# Tuning an antibody Fv against the putative septation protein SpoVG

Target, SpoVG from the Terrabacteria group: MEITRVTVREIDMNMVKGIASIILDDCFVVHDLRIVDGDRGYFVAMPSRKLPNGDFKDIAHPLNSETREKIQEAVLREFFKVKKGKGEKLQAEEVF

Starting Fv, numbered sequentially along each chain: VH: EVQLVESGGGLVQPDGSLRLSCAVSGYTFSLVAIYNWIRQTPGKGLEWVASVYGSGTTYYNPSVKGRITISRDGSKNTFYLQMNSLRAEDTAVYYCAKEGQSRSSRSGFVWGQGTLVTVSS VL: DIQLTQSPSSLSASVGDRVTITCRASKSLNDRLIRGTNWYQQKPGRAPKLLIYAASSLQSGVPSRFSGSGSGTDFTLTISSLQPEDFATYYCQQLSRSSVTFGQGTKVEIK

A model of the two together, with the target as the first chain:
């Protein structure tokens, strides 16, 4: 499985700093991934819906940690590129 | 699987310096990775020493401020603990650890085997 | 400045017993930053091993007799039927943006 495109829109809603979409293998899209500035650094939350009991359930999600890390790396790399366009320069992001 | 191996421990004199290394295998470079050093003495339990994030941001236990530096070399899958001005209370087993990931969240630490540092008197 | 206090500091129990270890945080974390407690087992001469993460999630490969629960400042680790190989010291852990904290440990001895 290859992540063939990532798009990011920067926002500022408490801990949520961006919204992302990913295209898999040039043929499948997942919308509404959220970029979160959490207590242990940035992470990417999967799209979810609120259940009647008030809990949230992911509507699209990885089945293993390798796939989750692959999605997070791709989304965060694009997110920091977008932030670079606002004058913030991160040394690690220039390498990516 | 992810494995961590410490090296560089040994006997060192007070006020000496020592550099510990942690070689990491079974993963690729990650912007979300968090690497840690934890030390343990008989009777004192586990004490966190330092962390370095994939971003390069570092955090330290106040008890080691100014004497200890954590760093990472992403090209070598290795991270380090530089210890200066060593004291008897720094005698401990030093573990390196990586914060793990599940399919849905961060998990707990994956630990190395430990390396003994003895600051002789 | 978060301290984690485990109770008891040590215990002795028989094979088959139900064992409960508690971990209390001196302060609750910010609600949006609360991550729950991780639990580790450490046998003499070995590195700690993850048992439970995020208060109640069982780590892969860990026997189902181990379970975790709790929220806020109070967390527990339970061993439903103690086995001879469960002789060890157990540690709780909490994580924040700028620090890592461990409990003082609970030594479990089997008669």
């Amino acid at each position: 499985m290859e992540i063939t495109r990532v798009t990011v829109r920067e926002i500022d809603m408490n801990m949520v700093k961006g919204i992302a979409s990913i295209i898999l293998d040039d043929c499948f899209v997942v919308h509404d991934l959220r970029i979160v500035d959490g207590d242990r650094g940035y992470f990417v939350a999967m799209p979810s819906r609120k259940l009647p009991n008030g809990d949230f359930k992911d509507i699209a999600h990885p089945l293993n940690s390798e796939t989750r890390e692959k999605i997070q790396e791709a989304v965060l790399r694009e997110f920091f590129k977008v932030k670079k366009g606002k004058g913030e320069k991160l040394q690690a992001e220039e390498v990516f | 699987e992810v494995q961590l191996v410490e090296s560089g421990g040994g006997l060192v004199q007070p006020d000496g310096s020592l550099r510990l290394s942690c070689a990491v295998s079974g993963y690729t470079f990650s912007l979300v990775a968090i690497y840690n050093w934890i030390r343990q003495t008989p009777g004192k339990g586990l004490e966190w020493v330092a962390s370095v994030y994939g971003s390069g941001t570092t955090y330290y236990n106040p008890s080691v401020k100014g004497r200890i530096t954590i760093s990472r070399d992403g090209s070598k899958n290795t991270f380090y603990l530089q210890m200066n001005s060593l004291r008897a209370e720094d005698t401990a087993v030093y573990y390196c650890a990586k914060e793990g990931q599940s399919r849905s969240s961060r998990s707990g630490f994956v630990w190395g085997q430990g390396t003994l540092v003895t600051v002789s008197s | 400045d978060i301290q984690l206090t485990q109770s008891p500091s040590s215990l002795s129990a028989s094979v088959g017993d139900r064992v409960t270890i508690t971990c209390r945080a001196s302060k609750s974390l910010n609600d949006r930053l609360i991550r729950g407690t991780n639990w580790y087992q450490q046998k003499p001469g070995r590195a700690p091993k993850l048992l439970i993460y995020a208060a109640s999630s069982l780590q892969s490969g860990v026997p189902s007799r181990f379970s975790g629960s709790g929220s806020g400042t109070d967390f527990t680790l339970t061993i439903s039927s103690l086995q001879p190989e469960d002789f060890a010291t157990y540690y709780c852990q909490q994580l924040s943006r700028s620090s890592v904290t461990f409990g003082q440990g609970t030594k479990v001895e089997i008669k």

All structures and binding changes here were computational predictions, not measurements.

## Trial 1: heavy-chain S30L, light-chain S96R

Heavy-chain Ser30 (CDR-H1) grazed target Glu73, and light-chain Ser96 (CDR-L3) made a backbone hydrogen bond to target Arg40. With both substitutions, the Fv was predicted to bind more strongly, and it became the template.

Arg96 kept its bond, and Leu30 gained a backbone bond to Glu73. Heavy-chain Tyr27 now packed on target Glu66, and Phe29 on target Glu69 and Lys70. CDR-H1 probably sat better on this helix, though neither substitution was isolated.

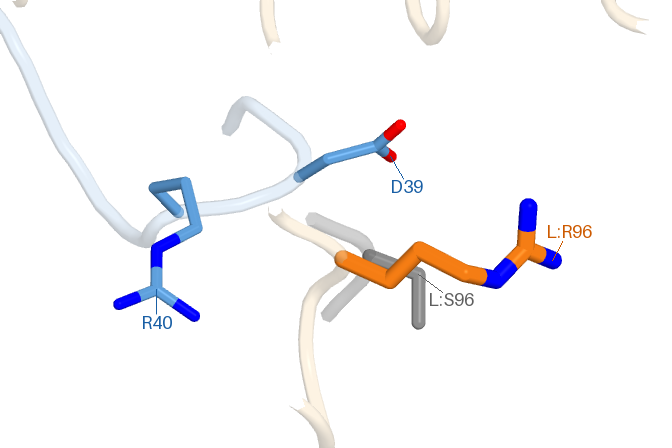
Light-chain S96R near target Asp39 and Arg40, with the old side chain gray, the new one orange and target residues blue. In every panel, a dashed line is a polar contact in that particular model; the text follows the consensus of the predictions, so the two can differ.

## Trial 2: heavy-chain S102Q

Ser102 (CDR-H3) hydrogen-bonded to target Arg68 through its backbone. With glutamine there, the modelled complex was much less stable.

Gln102 found no lasting contact, and heavy-chain Arg106 lost its bond to the backbone of target Arg40. The longer side chain may have distorted the loop.

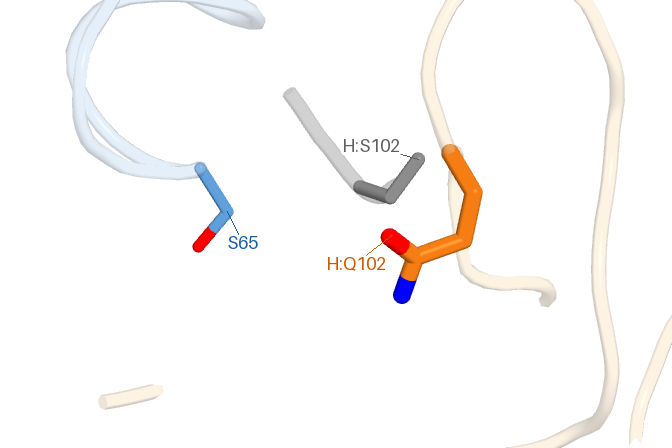
Heavy-chain S102Q beside target Ser65.

## Trial 3: heavy-chain V32Y

Val32 (CDR-H1) packed against target Glu69 and Gln72, with a backbone bond to Glu73. The tyrosine variant badly underperformed the template in predicted binding.

No reliable binding arrangement emerged. An aromatic ring was probably too bulky so close to the helix.

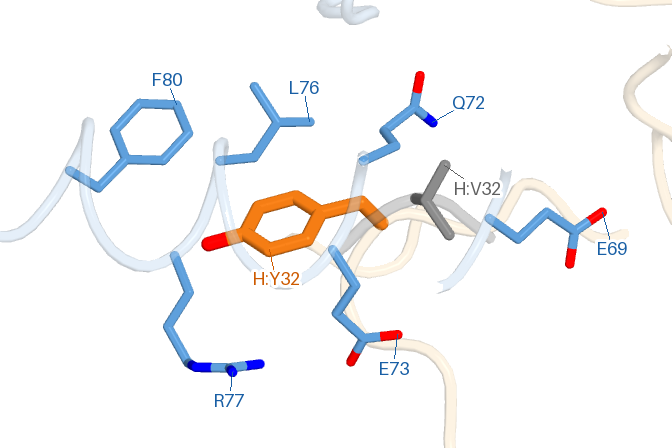
Heavy-chain V32Y near target Glu69, Gln72 and Glu73.

## Trial 4: heavy-chain Y27A and L30F

Tyr27 lay against target Glu66 and Glu69, hydrogen-bonding to the latter, while Leu30 bonded to target Glu73. The predicted advantage went to the template by a wide margin.

The variant could not be placed with confidence. Losing the tyrosine's ring and hydroxyl, adding bulk at 30, or both could have unseated CDR-H1.

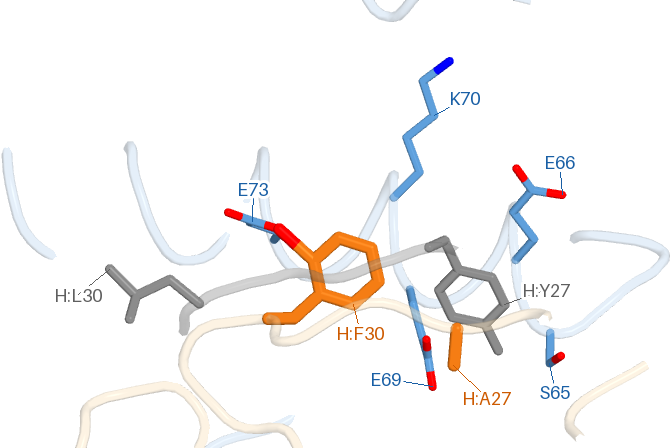
Heavy-chain Y27A and L30F along target Glu66, Glu69 and Glu73.

## Trial 5: heavy-chain L31V and Y53W

Leu31 rested on target Glu73, Leu76 and Arg77, with a backbone bond to Glu73. Tyr53 (CDR-H2) rested on target Arg40 and Gly41 and hydrogen-bonded to Arg40. Computed affinity after these substitutions stood far below the template's.

Val31 kept leucine's contacts and added target Phe80, while Trp53 kept the packing but not the hydrogen bond. Heavy-chain Lys98 lost its salt bridge with target Glu69, and Arg106 its bond to Arg40. Either change in shape might have strained the fit.

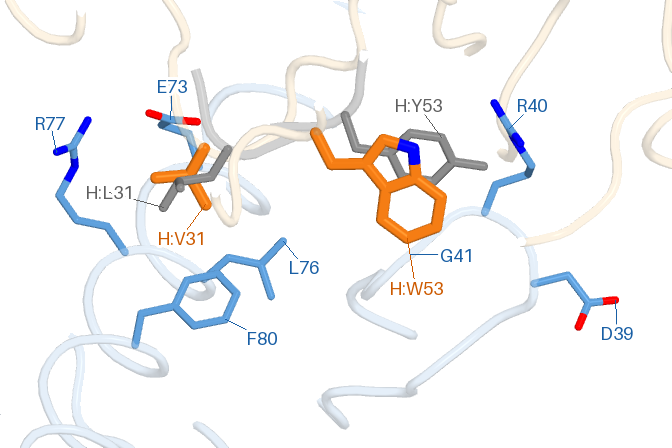
Heavy-chain L31V and Y53W with target Arg40, Glu73, Leu76 and Phe80.

## Trial 6: light-chain V100D

Val100 (CDR-L3) only brushed target Arg40. Aspartate here disfavored predicted binding.

Asp100 formed no steady contact, let alone a salt bridge, and light-chain Arg97 lost its backbone bond to target Asp39. A charge without a partner may have unsettled CDR-L3.

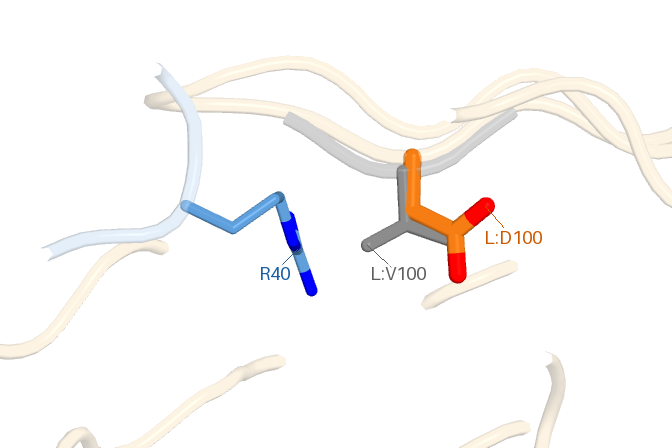
Light-chain V100D near target Arg40.

## Trial 7: heavy-chain E99N

Glu99 (CDR-H3) formed a salt bridge with target Arg40. Given asparagine instead, the Fv was predicted to bind far more weakly.

The model gave no dependable pose. Neutral asparagine cannot balance arginine's charge, which suggested that this ion pair anchored the interface.

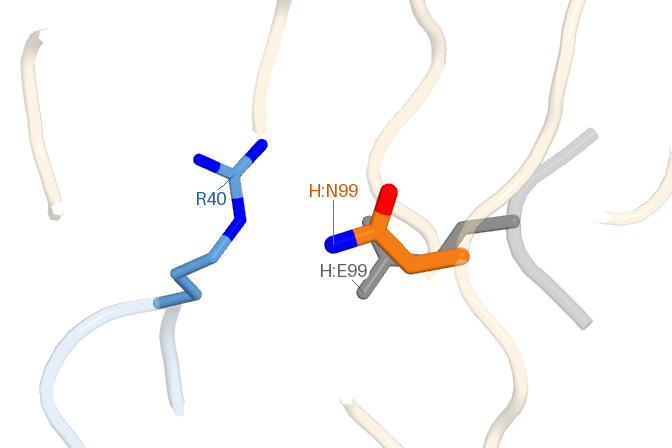
Heavy-chain E99N beside target Arg40.

## Trial 8: heavy-chain V32F

Val32 sat against target Glu69 and Gln72 and bonded to Glu73. Once it became phenylalanine, the complex was expected to be far less stable.

Phe32 kept the backbone bond but packed on target Glu73, Leu76 and Phe80 as the Fv shifted. Heavy-chain Phe29 left target Glu69 and Lys70, and Leu30 lost its bond to Glu73. As with tyrosine, the ring seemed to fit only at the expense of the original arrangement.

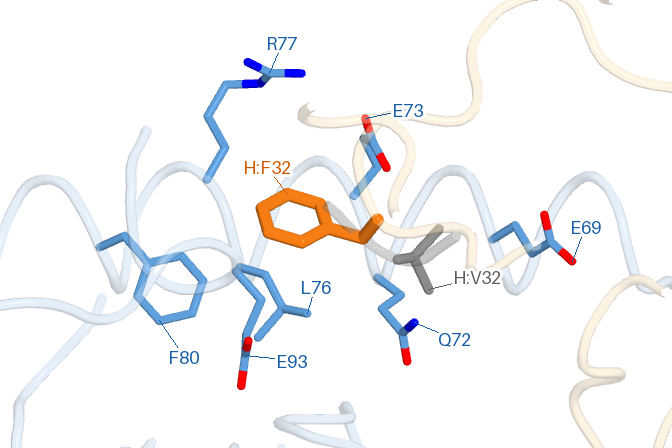
Heavy-chain V32F near target Glu73, Leu76 and Phe80.

## Trial 9: heavy-chain L31D

Leu31 covered target Glu73, Leu76 and Arg77. The aspartate variant fell well short of the template in modelled binding.

The Fv bound in a different pose, with Asp31 against target Arg68. A carboxylate probably suited neither hydrophobic Leu76 nor acidic Glu73.

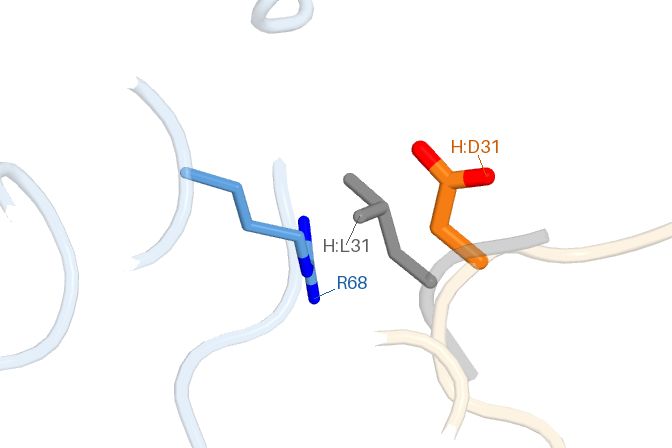
Heavy-chain L31D near target Arg68, with the old binder laid onto the new pose.

## Trial 10: heavy-chain F29M, light-chain L95F

Heavy-chain Phe29 packed on target Glu69, Lys70 and Glu73, and light-chain Leu95 on target Arg40. The computed comparison strongly favored the template.

Phe95 still touched Arg40, but Met29 had no stable partner, and heavy-chain Tyr27 and Leu30 lost their packing on Glu66 and bond to Glu73, respectively. Flexible methionine may have supported CDR-H1 poorly, although L95F could also have contributed.

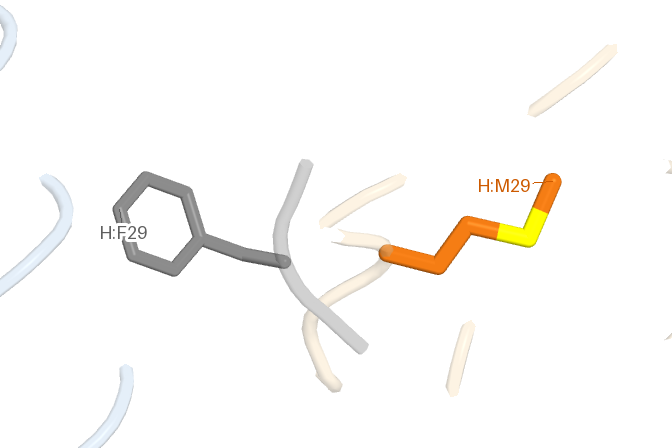
Heavy-chain F29M, with the old binder laid onto the new pose and no target residue close enough to draw.

## Trial 11: heavy-chain E99D

Glu99 was the salt-bridge partner of target Arg40. Predicted affinity with aspartate stood above the template's, so this variant replaced it.

Asp99 kept the bridge, while heavy-chain Tyr53 lost its hydrogen bond to Arg40 and its packing on target Gly41. The contacts did not explain the gain; a shorter acid may have held the charge in place with less flexibility.

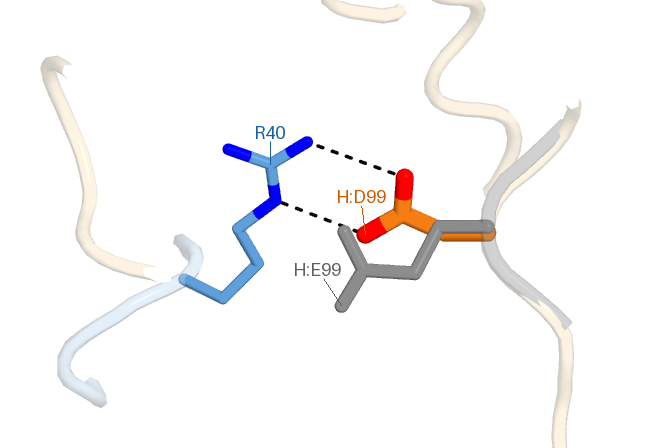
Heavy-chain E99D beside target Arg40.

## Trial 12: heavy-chain L30S and Y53F

Leu30 made its backbone bond to target Glu73, and Tyr53 packed on target Arg40. Together, these substitutions heavily disfavored modelled binding.

Phe53 still packed on Arg40, but Ser30 hardly reached Glu73, and the helix contacts that heavy-chain Tyr27 and Phe29 had gained in trial 1 disappeared. That reversal suggested leucine helped position its neighbors.

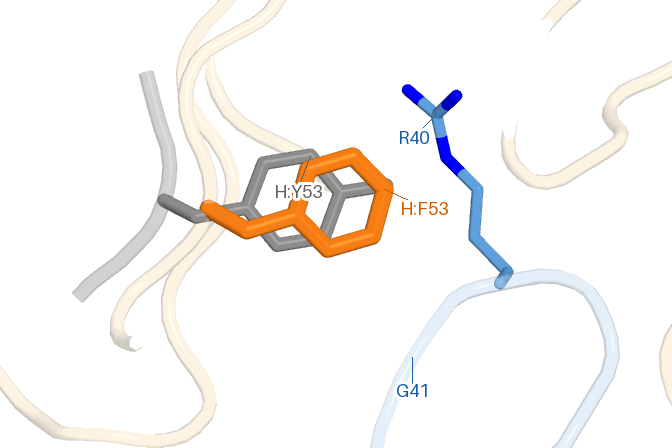
Heavy-chain Y53F near target Arg40 and Gly41.

## Trial 13: heavy-chain Y27K and V32Q

Tyr27 engaged target Glu66 and Glu69, and Val32 engaged Glu69, Gln72 and Glu73. With both replaced, the Fv was expected to bind less strongly.

Gln32 added hydrogen bonds to Gln72, Glu73 and the Glu69 backbone. However, Lys27 held no contact despite the nearby acids, and heavy-chain Phe29 came off the helix. The new bonds apparently did not repay the lost aromatic packing.

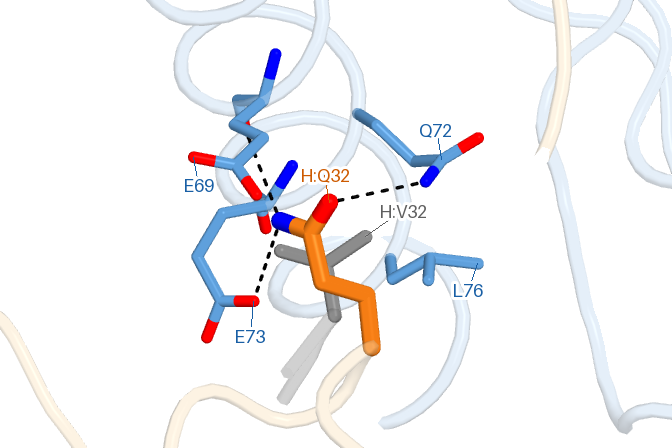
Heavy-chain V32Q with target Glu69, Gln72 and Glu73.

## Trial 14: heavy-chain Y27H, light-chain L95I

Heavy-chain Tyr27 spanned target Glu66 and Glu69, while light-chain Leu95 leaned on target Arg40. With this pair, the computed complex was markedly less stable.

His27 packed on and hydrogen-bonded to Glu66 but no longer reached Glu69, and Ile95 stayed on Arg40. Heavy-chain Gln101 lost a backbone bond to target Ser65. Histidine's shorter reach was a plausible cause, but isoleucine's branching could not be excluded.

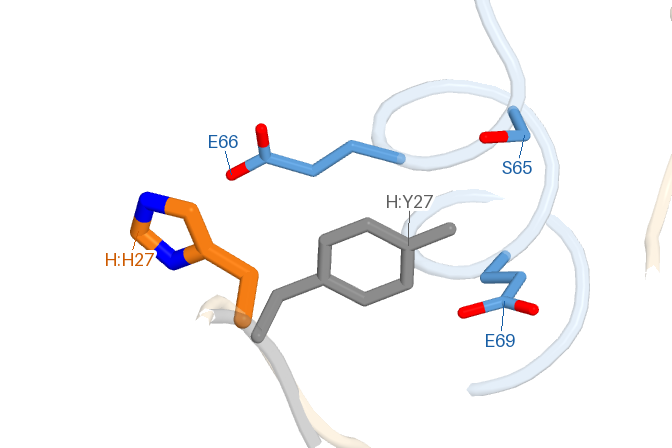
Heavy-chain Y27H near target Ser65, Glu66 and Glu69.

## Trial 15: heavy-chain Y53F

In this template, Tyr53 simply packed on target Arg40. The phenylalanine variant roughly matched it in predicted binding and was not adopted.

Phe53 packed the same way, so the hydroxyl looked dispensable here. That pointed to L30S as the main cause of the drop in trial 12.

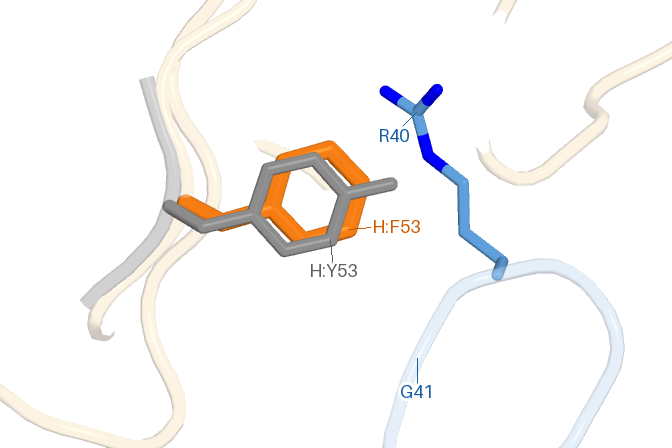
Heavy-chain Y53F beside target Arg40 and Gly41.

## Trial 16: heavy-chain S105G and R106P

In CDR-H3, Ser105 skimmed target Arg68. Arg106 packed on target Arg40 and Phe43 and hydrogen-bonded to the backbones of Arg40 and Tyr42. The predicted advantage went to the variant, which became the template.

Gly105 grazed Phe43, and Pro106 kept the packing without those bonds. Heavy-chain Tyr53 regained its hydrogen bond to Arg40, and light-chain Arg32 formed a salt bridge with target Asp39. The glycine-proline pair may have favored a better turn, or removing a positive charge beside Arg40 may have helped.

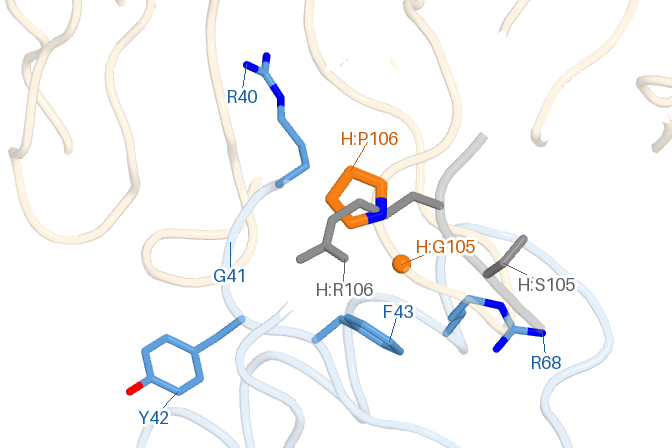
Heavy-chain S105G and R106P near target Arg40, Phe43 and Arg68.

## What the predictions favored

The best design carried heavy-chain S30L, E99D, S105G and R106P plus light-chain S96R, and was predicted to bind far better than the starting Fv.

Its sequence: VH: EVQLVESGGGLVQPDGSLRLSCAVSGYTFLLVAIYNWIRQTPGKGLEWVASVYGSGTTYYNPSVKGRITISRDGSKNTFYLQMNSLRAEDTAVYYCAKDGQSRSGPSGFVWGQGTLVTVSS VL: DIQLTQSPSSLSASVGDRVTITCRASKSLNDRLIRGTNWYQQKPGRAPKLLIYAASSLQSGVPSRFSGSGSGTDFTLTISSLQPEDFATYYCQQLRRSSVTFGQGTKVEIK

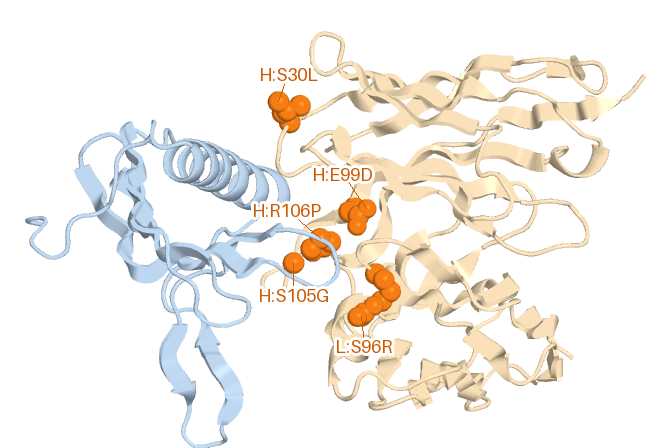
The final complex, with the target pale blue, the binder pale orange and side chains differing from the start as orange spheres.

At target Arg40, the predictions favored an acid at heavy-chain 99, preferably aspartate, surrounded by packing from heavy-chain Tyr53 (or phenylalanine), Pro106 following Gly105, and light-chain Leu95. The neighboring target acids paired with light-chain arginines: Asp39 with Arg32 and Arg96, and Asp37 with Arg97.

Along the target helix from Ser65 to Arg77, they favored close packing by heavy-chain Tyr27, Phe29, Leu31 and Val32, supported by Leu30, with backbone bonds to Glu73 and a salt bridge from Lys98 to Glu69.

They argued against aromatic rings at heavy-chain 32, aspartate at heavy-chain 31 or light-chain 100, glutamine at heavy-chain 102, and removing the charge at heavy-chain 99. Replacing heavy-chain Tyr27 or Phe29 also looked risky, though both were changed only in pairs with other substitutions.